# Shaping a minibinder against a PemK-like protein

The surface covered by this binder lies on a PemK-like protein from Veillonellaceae. It runs from a patch of strands, across the target's last helix and out to its C-terminal tail. A 69-residue helical minibinder lay along it, making most contacts through its first and third helices.

Target sequence: MIGWYCIATFPYYDNQNNRNAFKRRPMLVIGQADTSDFVTLPISKVSYRENIDIEYDIAIQIADYPRMQSRSDSYVRTHKQTITHRADITRSVVNVKEEYSDLWLEILSKVEDFQRKLTNTGLE

Starting binder: GESERERRKRMRLIRQLTFFLAYNESLLEGEEARQLSEEQKANIREMIEQIRSKIRELEEEEAAAAAAA

Folding the sequences together gives this model.
Amino acid sequence: MIGWYCIATFPYYDNQNNRNAFKRRPMLVIGQADTSDFVTLPISKVSYRENIDIEYDIAIQIADYPRMQSRSDSYVRTHKQTITHRADITRSVVNVKEEYSDLWLEILSKVEDFQRKLTNTGLE
Amino acid sequence: GESERERRKRMRLIRQLTFFLAYNESLLEGEEARQLSEEQKANIREMIEQIRSKIRELEEEEAAAAAAA
Repeated sequence: MIGWYCIATFPYYDNQNNRNAFKRRPMLVIGQADTSDFVTLPISKVSYRENIDIEYDIAIQIADYPRMQSRSDSYVRTHKQTITHRADITRSVVNVKEEYSDLWLEILSKVEDFQRKLTNTGLE
Repeated sequence: GESERERRKRMRLIRQLTFFLAYNESLLEGEEARQLSEEQKANIREMIEQIRSKIRELEEEEAAAAAAA
């Protein structure tokens, strides 16, 4: 699963329509924390330009990465890593590590840079 | 004394570093580790140690803050 661009699906309560619903979360699997959990990076739109991180958000233009089948231009948020349970992944779309290796290497470079930033950060 | 905001920031940082620890450990333990050079493995091990050291530092700060409360 490492290197795969995936879709995870999460339940939520839709207050607008007063019913249970599911939220789609595109993500990139960069590691495996244990047998059931992956380390993932979110891939999403950033609605407000001021929330884009110049150093750590990597733009994913639809035209440049057609095999990702993205619904909109989006960002890989290399500074927002989290844990995703394997059961929450409902679709595996494309292996970015294999099909888009330059992008993969750029993503890993930013992840490494962010790790170094965190290890050097004190409480201020 | 330490503010609640500072304590929440420390706990968030510990969580982020714990995710990165898991990530780096998975690079060495997976099937793909066979493709890494010794230099690449050494760099990953160094990062793991830096992360563990930083987590230990933050956990000691958390323990000291809890004892002072």

All structures and effects on binding here were computed, and none was measured in an experiment. Each trial made two mutations in the parent sequence, the best binder up to that point, and was compared with it.

## Trial 1: L17F and A22P

In the binder's first helix, Leu17 rested against target Leu118, and Ala22 against target Ala33. The variant was predicted to bind more weakly and was discarded. No reliable pose emerged, so the cause is uncertain, although proline often disrupts helices.

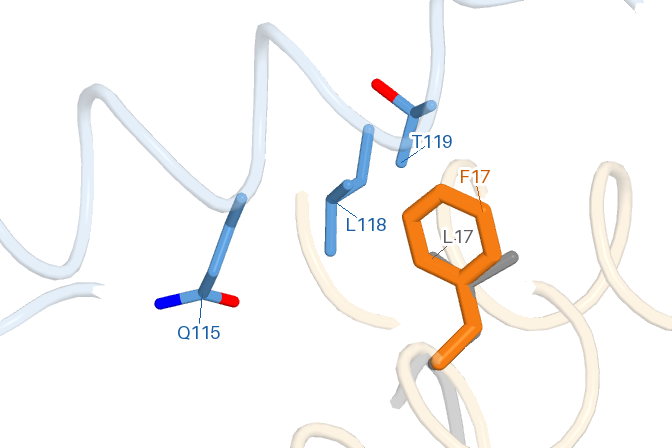
L17F overlaid on the parent's pose near target Gln115, Leu118 and Thr119, with the old side chain gray, the new one orange and target residues blue. Dashes in these pictures mark polar contacts in a single prediction; some don't hold up in repeat predictions, and the text doesn't count them.

## Trial 2: Y23F and K54S

Binder Tyr23 touched target Ile30, Val39 and Val111. Lys54, in the third helix, met target Thr119 and hydrogen-bonded to the Thr121 backbone. Weaker binding was predicted, and the parent stayed. Both mutations removed hydrogen-bonding groups, but without a trustworthy pose neither could be blamed.

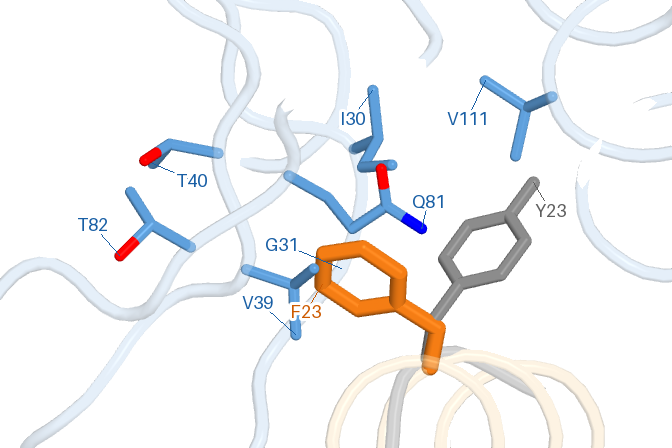
Y23F overlaid on the parent's pose near target Ile30, Val39 and Val111.

## Trial 3: F19Y and Y23I

Binder Phe19 lay against target Gln81, Thr82 and Ile83, while Tyr23 covered the neighboring hydrophobic patch. This pair was dropped after a prediction of weaker binding. Its placement was uncertain, but an added hydroxyl at 19 or a lost ring at 23 might have spoiled the fit.

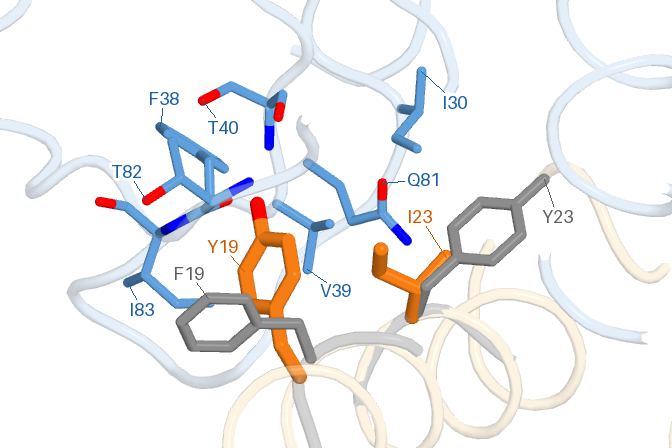
F19Y and Y23I overlaid on the parent's pose near target Ile30, Val39 and Ile83.

## Trial 4: K9M and Y23L

Binder Lys9 only grazed target Leu123 and Glu124, whereas Tyr23 sat against the strands. The variant was expected to bind more weakly and was set aside. Leucine cannot reproduce a flat aromatic face, though no dependable pose supported that explanation.

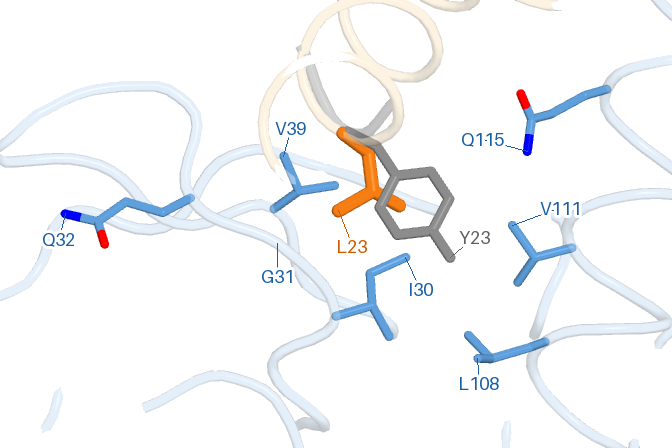
Y23L overlaid on the parent's pose near target Ile30, Val39 and Val111.

## Trial 5: K9Q and N24L

Binder Lys9 skimmed the target's tail, and Asn24 hydrogen-bonded to target Gln115. Predicted binding weakened, leaving the parent in place. The pose was unresolved, but leucine cannot make asparagine's side-chain hydrogen bond, which may have mattered.

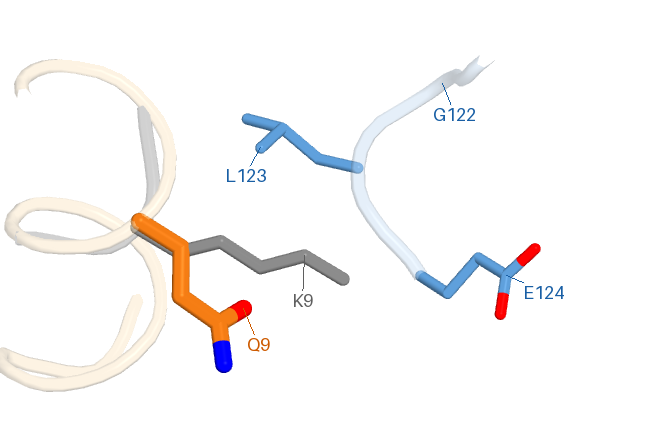
K9Q overlaid on the parent's pose near target Gly122, Leu123 and Glu124.

## Trial 6: N43R and M47F

In the binder's third helix, Asn43 had no lasting target contact, and Met47 leaned on target Gln115 and Arg116. The variant was predicted to bind far more tightly and became the parent sequence.

Arg43 formed a salt bridge with target Glu112, despite lying near the like-charged Arg116. Phe47 kept methionine's partners and also reached target Thr119. Charge pairing and broader packing could both have helped, and their shares could not be separated.

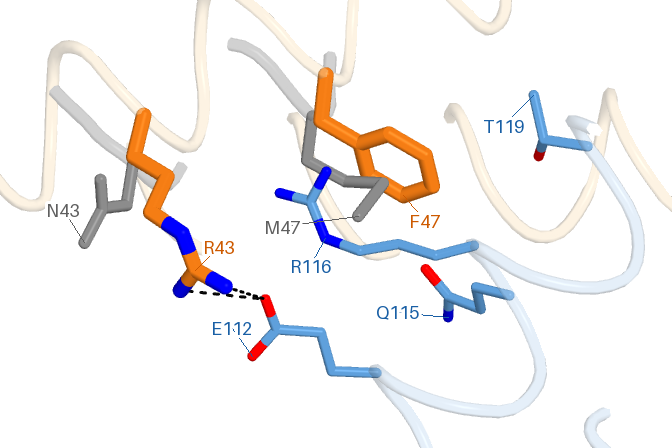
N43R and M47F beside target Glu112, Gln115, Arg116 and Thr119.

## Trial 7: E6R and F20A

Binder Glu6 made no steady contact, while Phe20 pressed against target Phe114, Gln115 and Leu118. Tighter binding was predicted, and both mutations were carried forward.

Arg6 lay against target Leu123, and Ala20 retained only Gln115. Binder Lys9 gained a hydrogen bond to the target's Gly122 backbone, although Arg43 lost its salt bridge. Removing the ring may have let the helix settle differently, or the added tail contacts may have outweighed its loss.

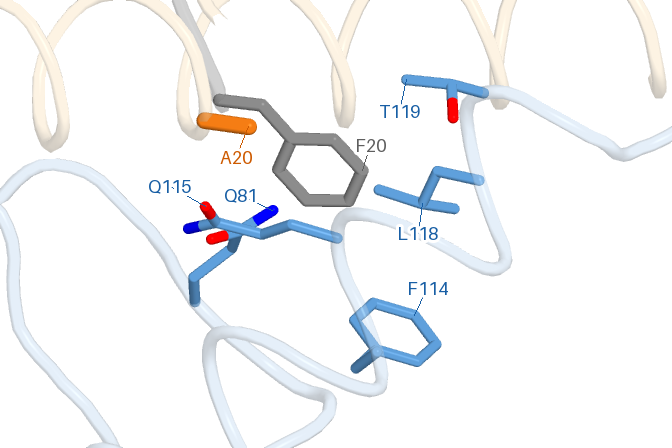
F20A beside target Phe114, Gln115 and Leu118.

## Trial 8: E2M and F47A

Binder Glu2 brushed target Glu124, and Phe47 covered target Gln115, Arg116 and Thr119. The variant, predicted to bind more weakly, was not kept. Neither new side chain held a contact, and binder Lys9 lost its hydrogen bond. Stripping the packing at 47 was the likelier cause, since Glu2 had been peripheral.

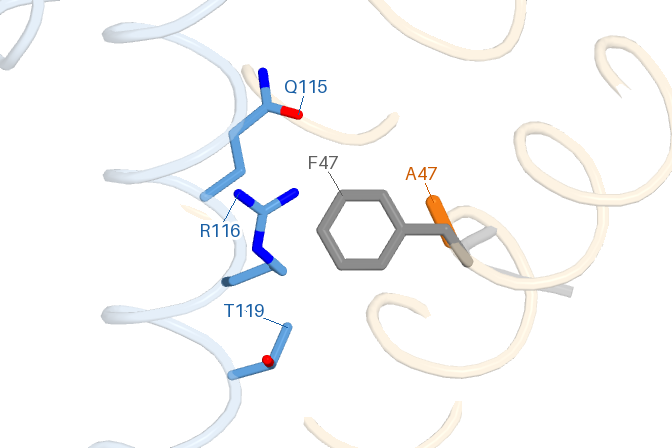
F47A beside target Gln115, Arg116 and Thr119.

## Trial 9: Y23F and Q50E

Binder Tyr23 now touched target Ile30, Val39 and Leu108, and Gln50 just reached target Arg116. Predicted binding was essentially unchanged, so the parent remained.

Phe23 kept those contacts and added target Val111, while Glu50 formed a salt bridge with Arg116. The tyrosine hydroxyl seemed dispensable here, unless the bridge offset its loss. Exposed salt bridges often add little because water competes for both charges.

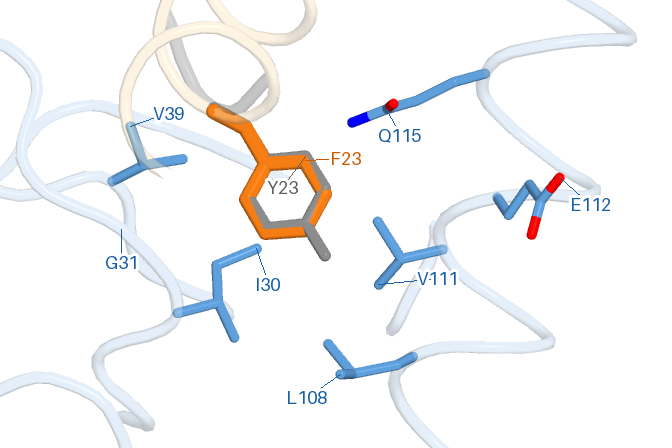
Y23F beside target Ile30, Val39, Leu108 and Val111.

## Trial 10: L13F and Q16S

Binder Leu13 sat against target Leu118 and Thr121. Gln16 also touched Leu118 and made a backbone hydrogen bond to target Gln81. Much weaker binding was predicted, and the pair was rejected.

Phe13 traded Leu118 for target Leu123, and Ser16 hardly reached Leu118. Binder Arg6 and Lys9 lost tail contacts, suggesting that the larger ring disturbed the fit there.

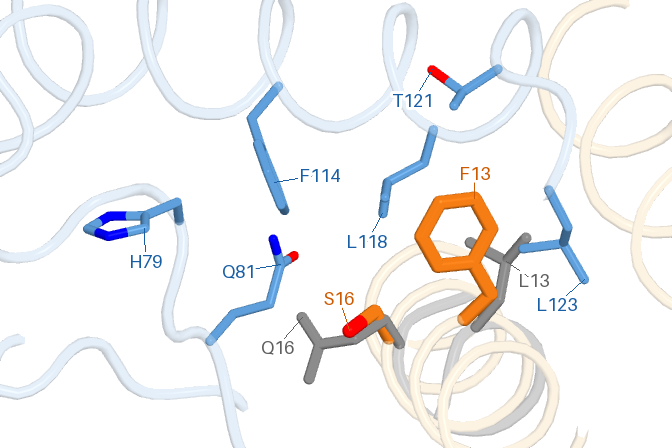
L13F and Q16S beside target Gln81, Leu118, Thr121 and Leu123.

## Trial 11: Y23V and E32R

Binder Tyr23 rested on the hydrophobic patch, and Glu32, in the second helix, formed a salt bridge with target Lys97. The variant was predicted to bind far more weakly and was discarded.

Val23 left the patch and merely grazed target Glu112 and Arg116. Arg32 found no partner, and binder Ser26 lost its packing against the strand. Losing the ring and reversing the charge probably shifted the binder.

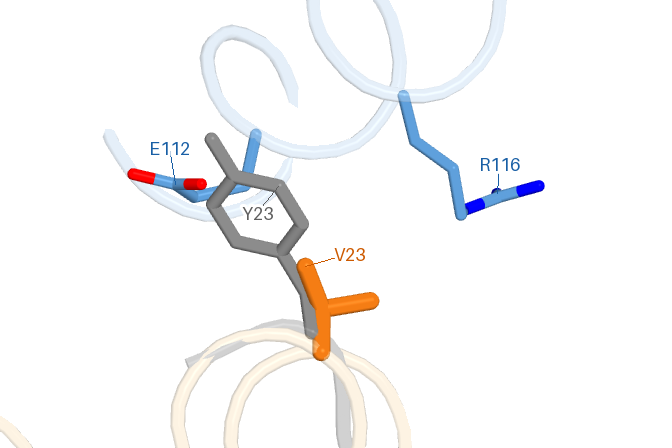
Y23V near target Glu112 and Arg116, with the parent overlaid on the new pose.

## Trial 12: L13F and Q16N

Binder Leu13 and Gln16 both touched target Leu118, with Leu13 also meeting Thr121 and Gln16 bonding to Gln81. Predicted binding fell sharply, so the parent stayed.

Both replacements kept Leu118 and Phe13 added target Leu123, yet the Gln81 bond disappeared and binder Arg6 and Lys9 again lost tail contacts. Phenylalanine was the shared suspect, but both trials containing it also shortened Gln16.

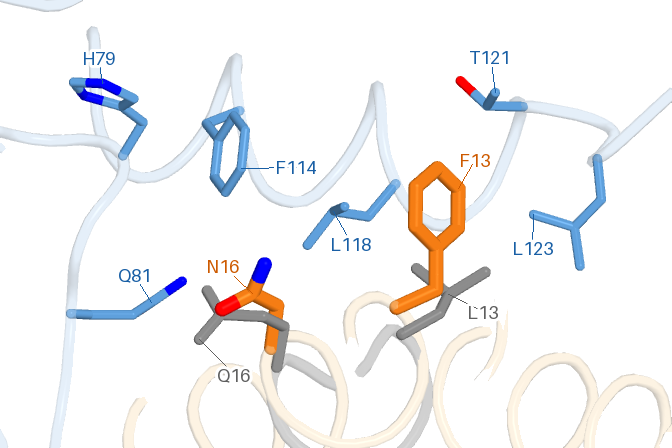
L13F and Q16N beside target Gln81, Leu118, Thr121 and Leu123.

## Trial 13: E4P and F19I

Binder Glu4 had no steady contact, and Phe19 lay on target Gln81, Thr82 and Ile83. This variant was predicted to bind more tightly and became the new parent.

Ile19 kept those partners and added target Val39. Binder Gln16 gained a hydrogen bond to Gln81, and Arg43 recovered its bridge to target Glu112. Compact, branched isoleucine probably fitted the strands better. Pro4 made no lasting contact, though it may have influenced the start of the helix.

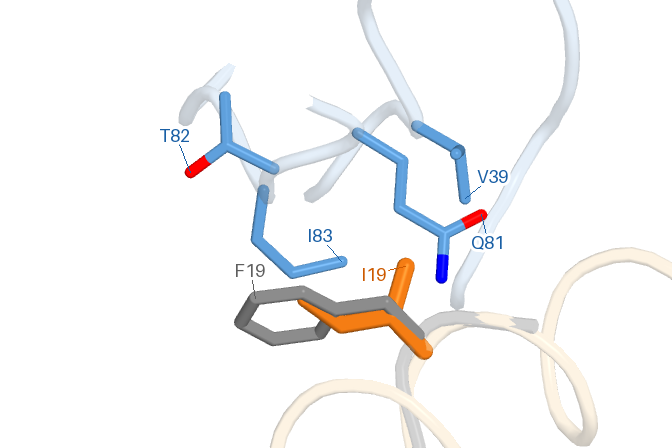
F19I beside target Val39, Gln81, Thr82 and Ile83.

## Trial 14: R15S and K54N

Binder Arg15 skimmed target Thr82, while Lys54 touched target Thr119 and bonded to the Thr121 backbone. The prediction showed no real change in binding, and the parent was retained. Ser15 lost contact, and Asn54 kept Thr119 without the hydrogen bond, suggesting that this bond was not essential here.

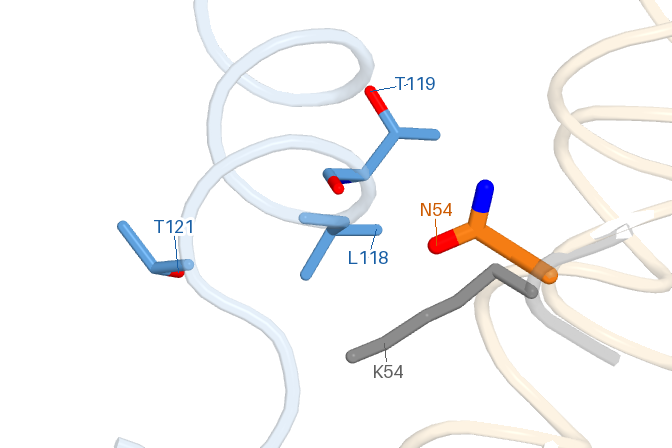
K54N beside target Leu118, Thr119 and Thr121.

## Trial 15: A22E and Y23W

Binder Ala22 touched target Ala33, and Tyr23 lay over target Ile30, Gly31 and Val39. The pair was predicted to bind more weakly and was dropped.

Glu22 still met Ala33. Trp23 hydrogen-bonded to the Ile30 backbone and spread to target Leu108, Val111 and Gln115. These richer contacts did not explain the result; crowding by tryptophan or partial burial of glutamate's charge might.

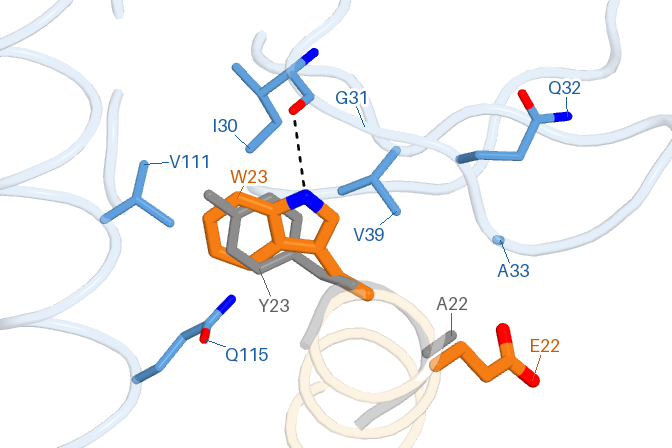
A22E and Y23W beside target Ile30, Ala33, Val39 and Val111.

## Trial 16: R15K and E61Q

Binder Arg15 and Glu61 lightly touched target Thr82 and Leu123, respectively. Predicted binding held about level, and the parent stayed. Lys15 made no steady contact and Gln61 still grazed Leu123, as would suit mild changes at the rim.

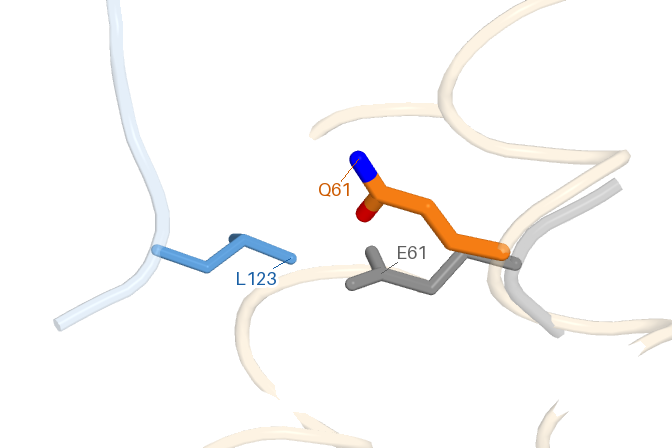
E61Q beside target Leu123.

## Trial 17: F47L and E61F

Binder Phe47 covered target Gln115, Arg116 and Thr119, while Glu61 brushed target Leu123. The variant was expected to bind about as tightly as the parent and was not adopted.

Leu47 kept only Arg116, but Phe61 settled against Leu123 and binder Gln50 hydrogen-bonded to Arg116. Those gains may have balanced the smaller footprint at 47 and the tail contacts lost by binder Arg6 and Lys9.

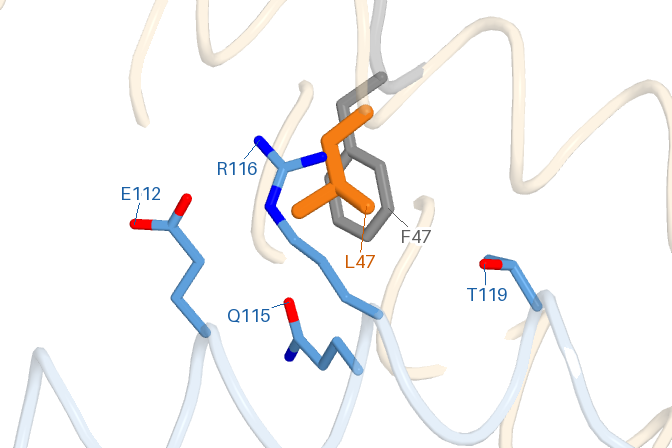
F47L beside target Gln115, Arg116 and Thr119.

## What this target wants from a binder

The best design came from trial 13 and carried E4P, E6R, F19I, F20A, N43R and M47F. It was predicted to bind far more tightly than the starting binder, with a confidently modelled interface.

Final binder: GESPRRRRKRMRLIRQLTIALAYNESLLEGEEARQLSEEQKARIREFIEQIRSKIRELEEEEAAAAAAA

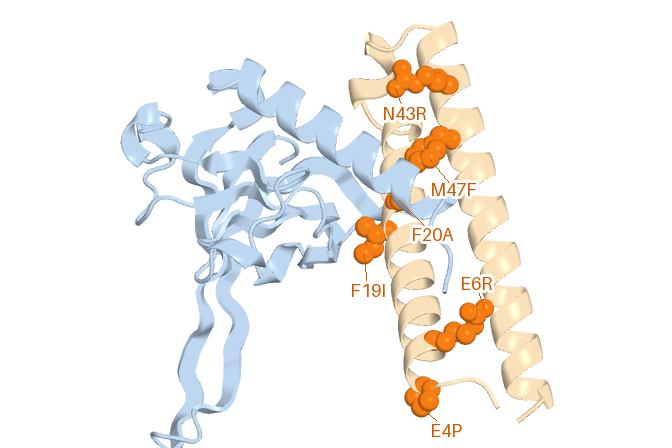
The final complex, with the target pale blue, the binder pale orange and side chains that differ from the start as orange spheres.

Against the target's strands, the predictions favored isoleucine at binder position 19, alanine at 22 and tyrosine or phenylalanine at 23. Along the target's helix, they favored Leu13, Gln16 and Leu17 around Leu118, a small residue at 20, Asn24 bonding to Gln115 and a sizeable hydrophobic side chain at 47. Binder Arg43 and Glu32 complemented target Glu112 and Lys97, while binder Arg6, Lys9 and Arg10 held the tail. Positions 15, 50 and 61 appeared tolerant.

Because mutations came in pairs, each preference remains an inference. The predictions argued against phenylalanine at 13 combined with a shorter residue at 16, proline or glutamate at 22, aliphatic residues or tryptophan at 23, positive charge at 32 and alanine at 47.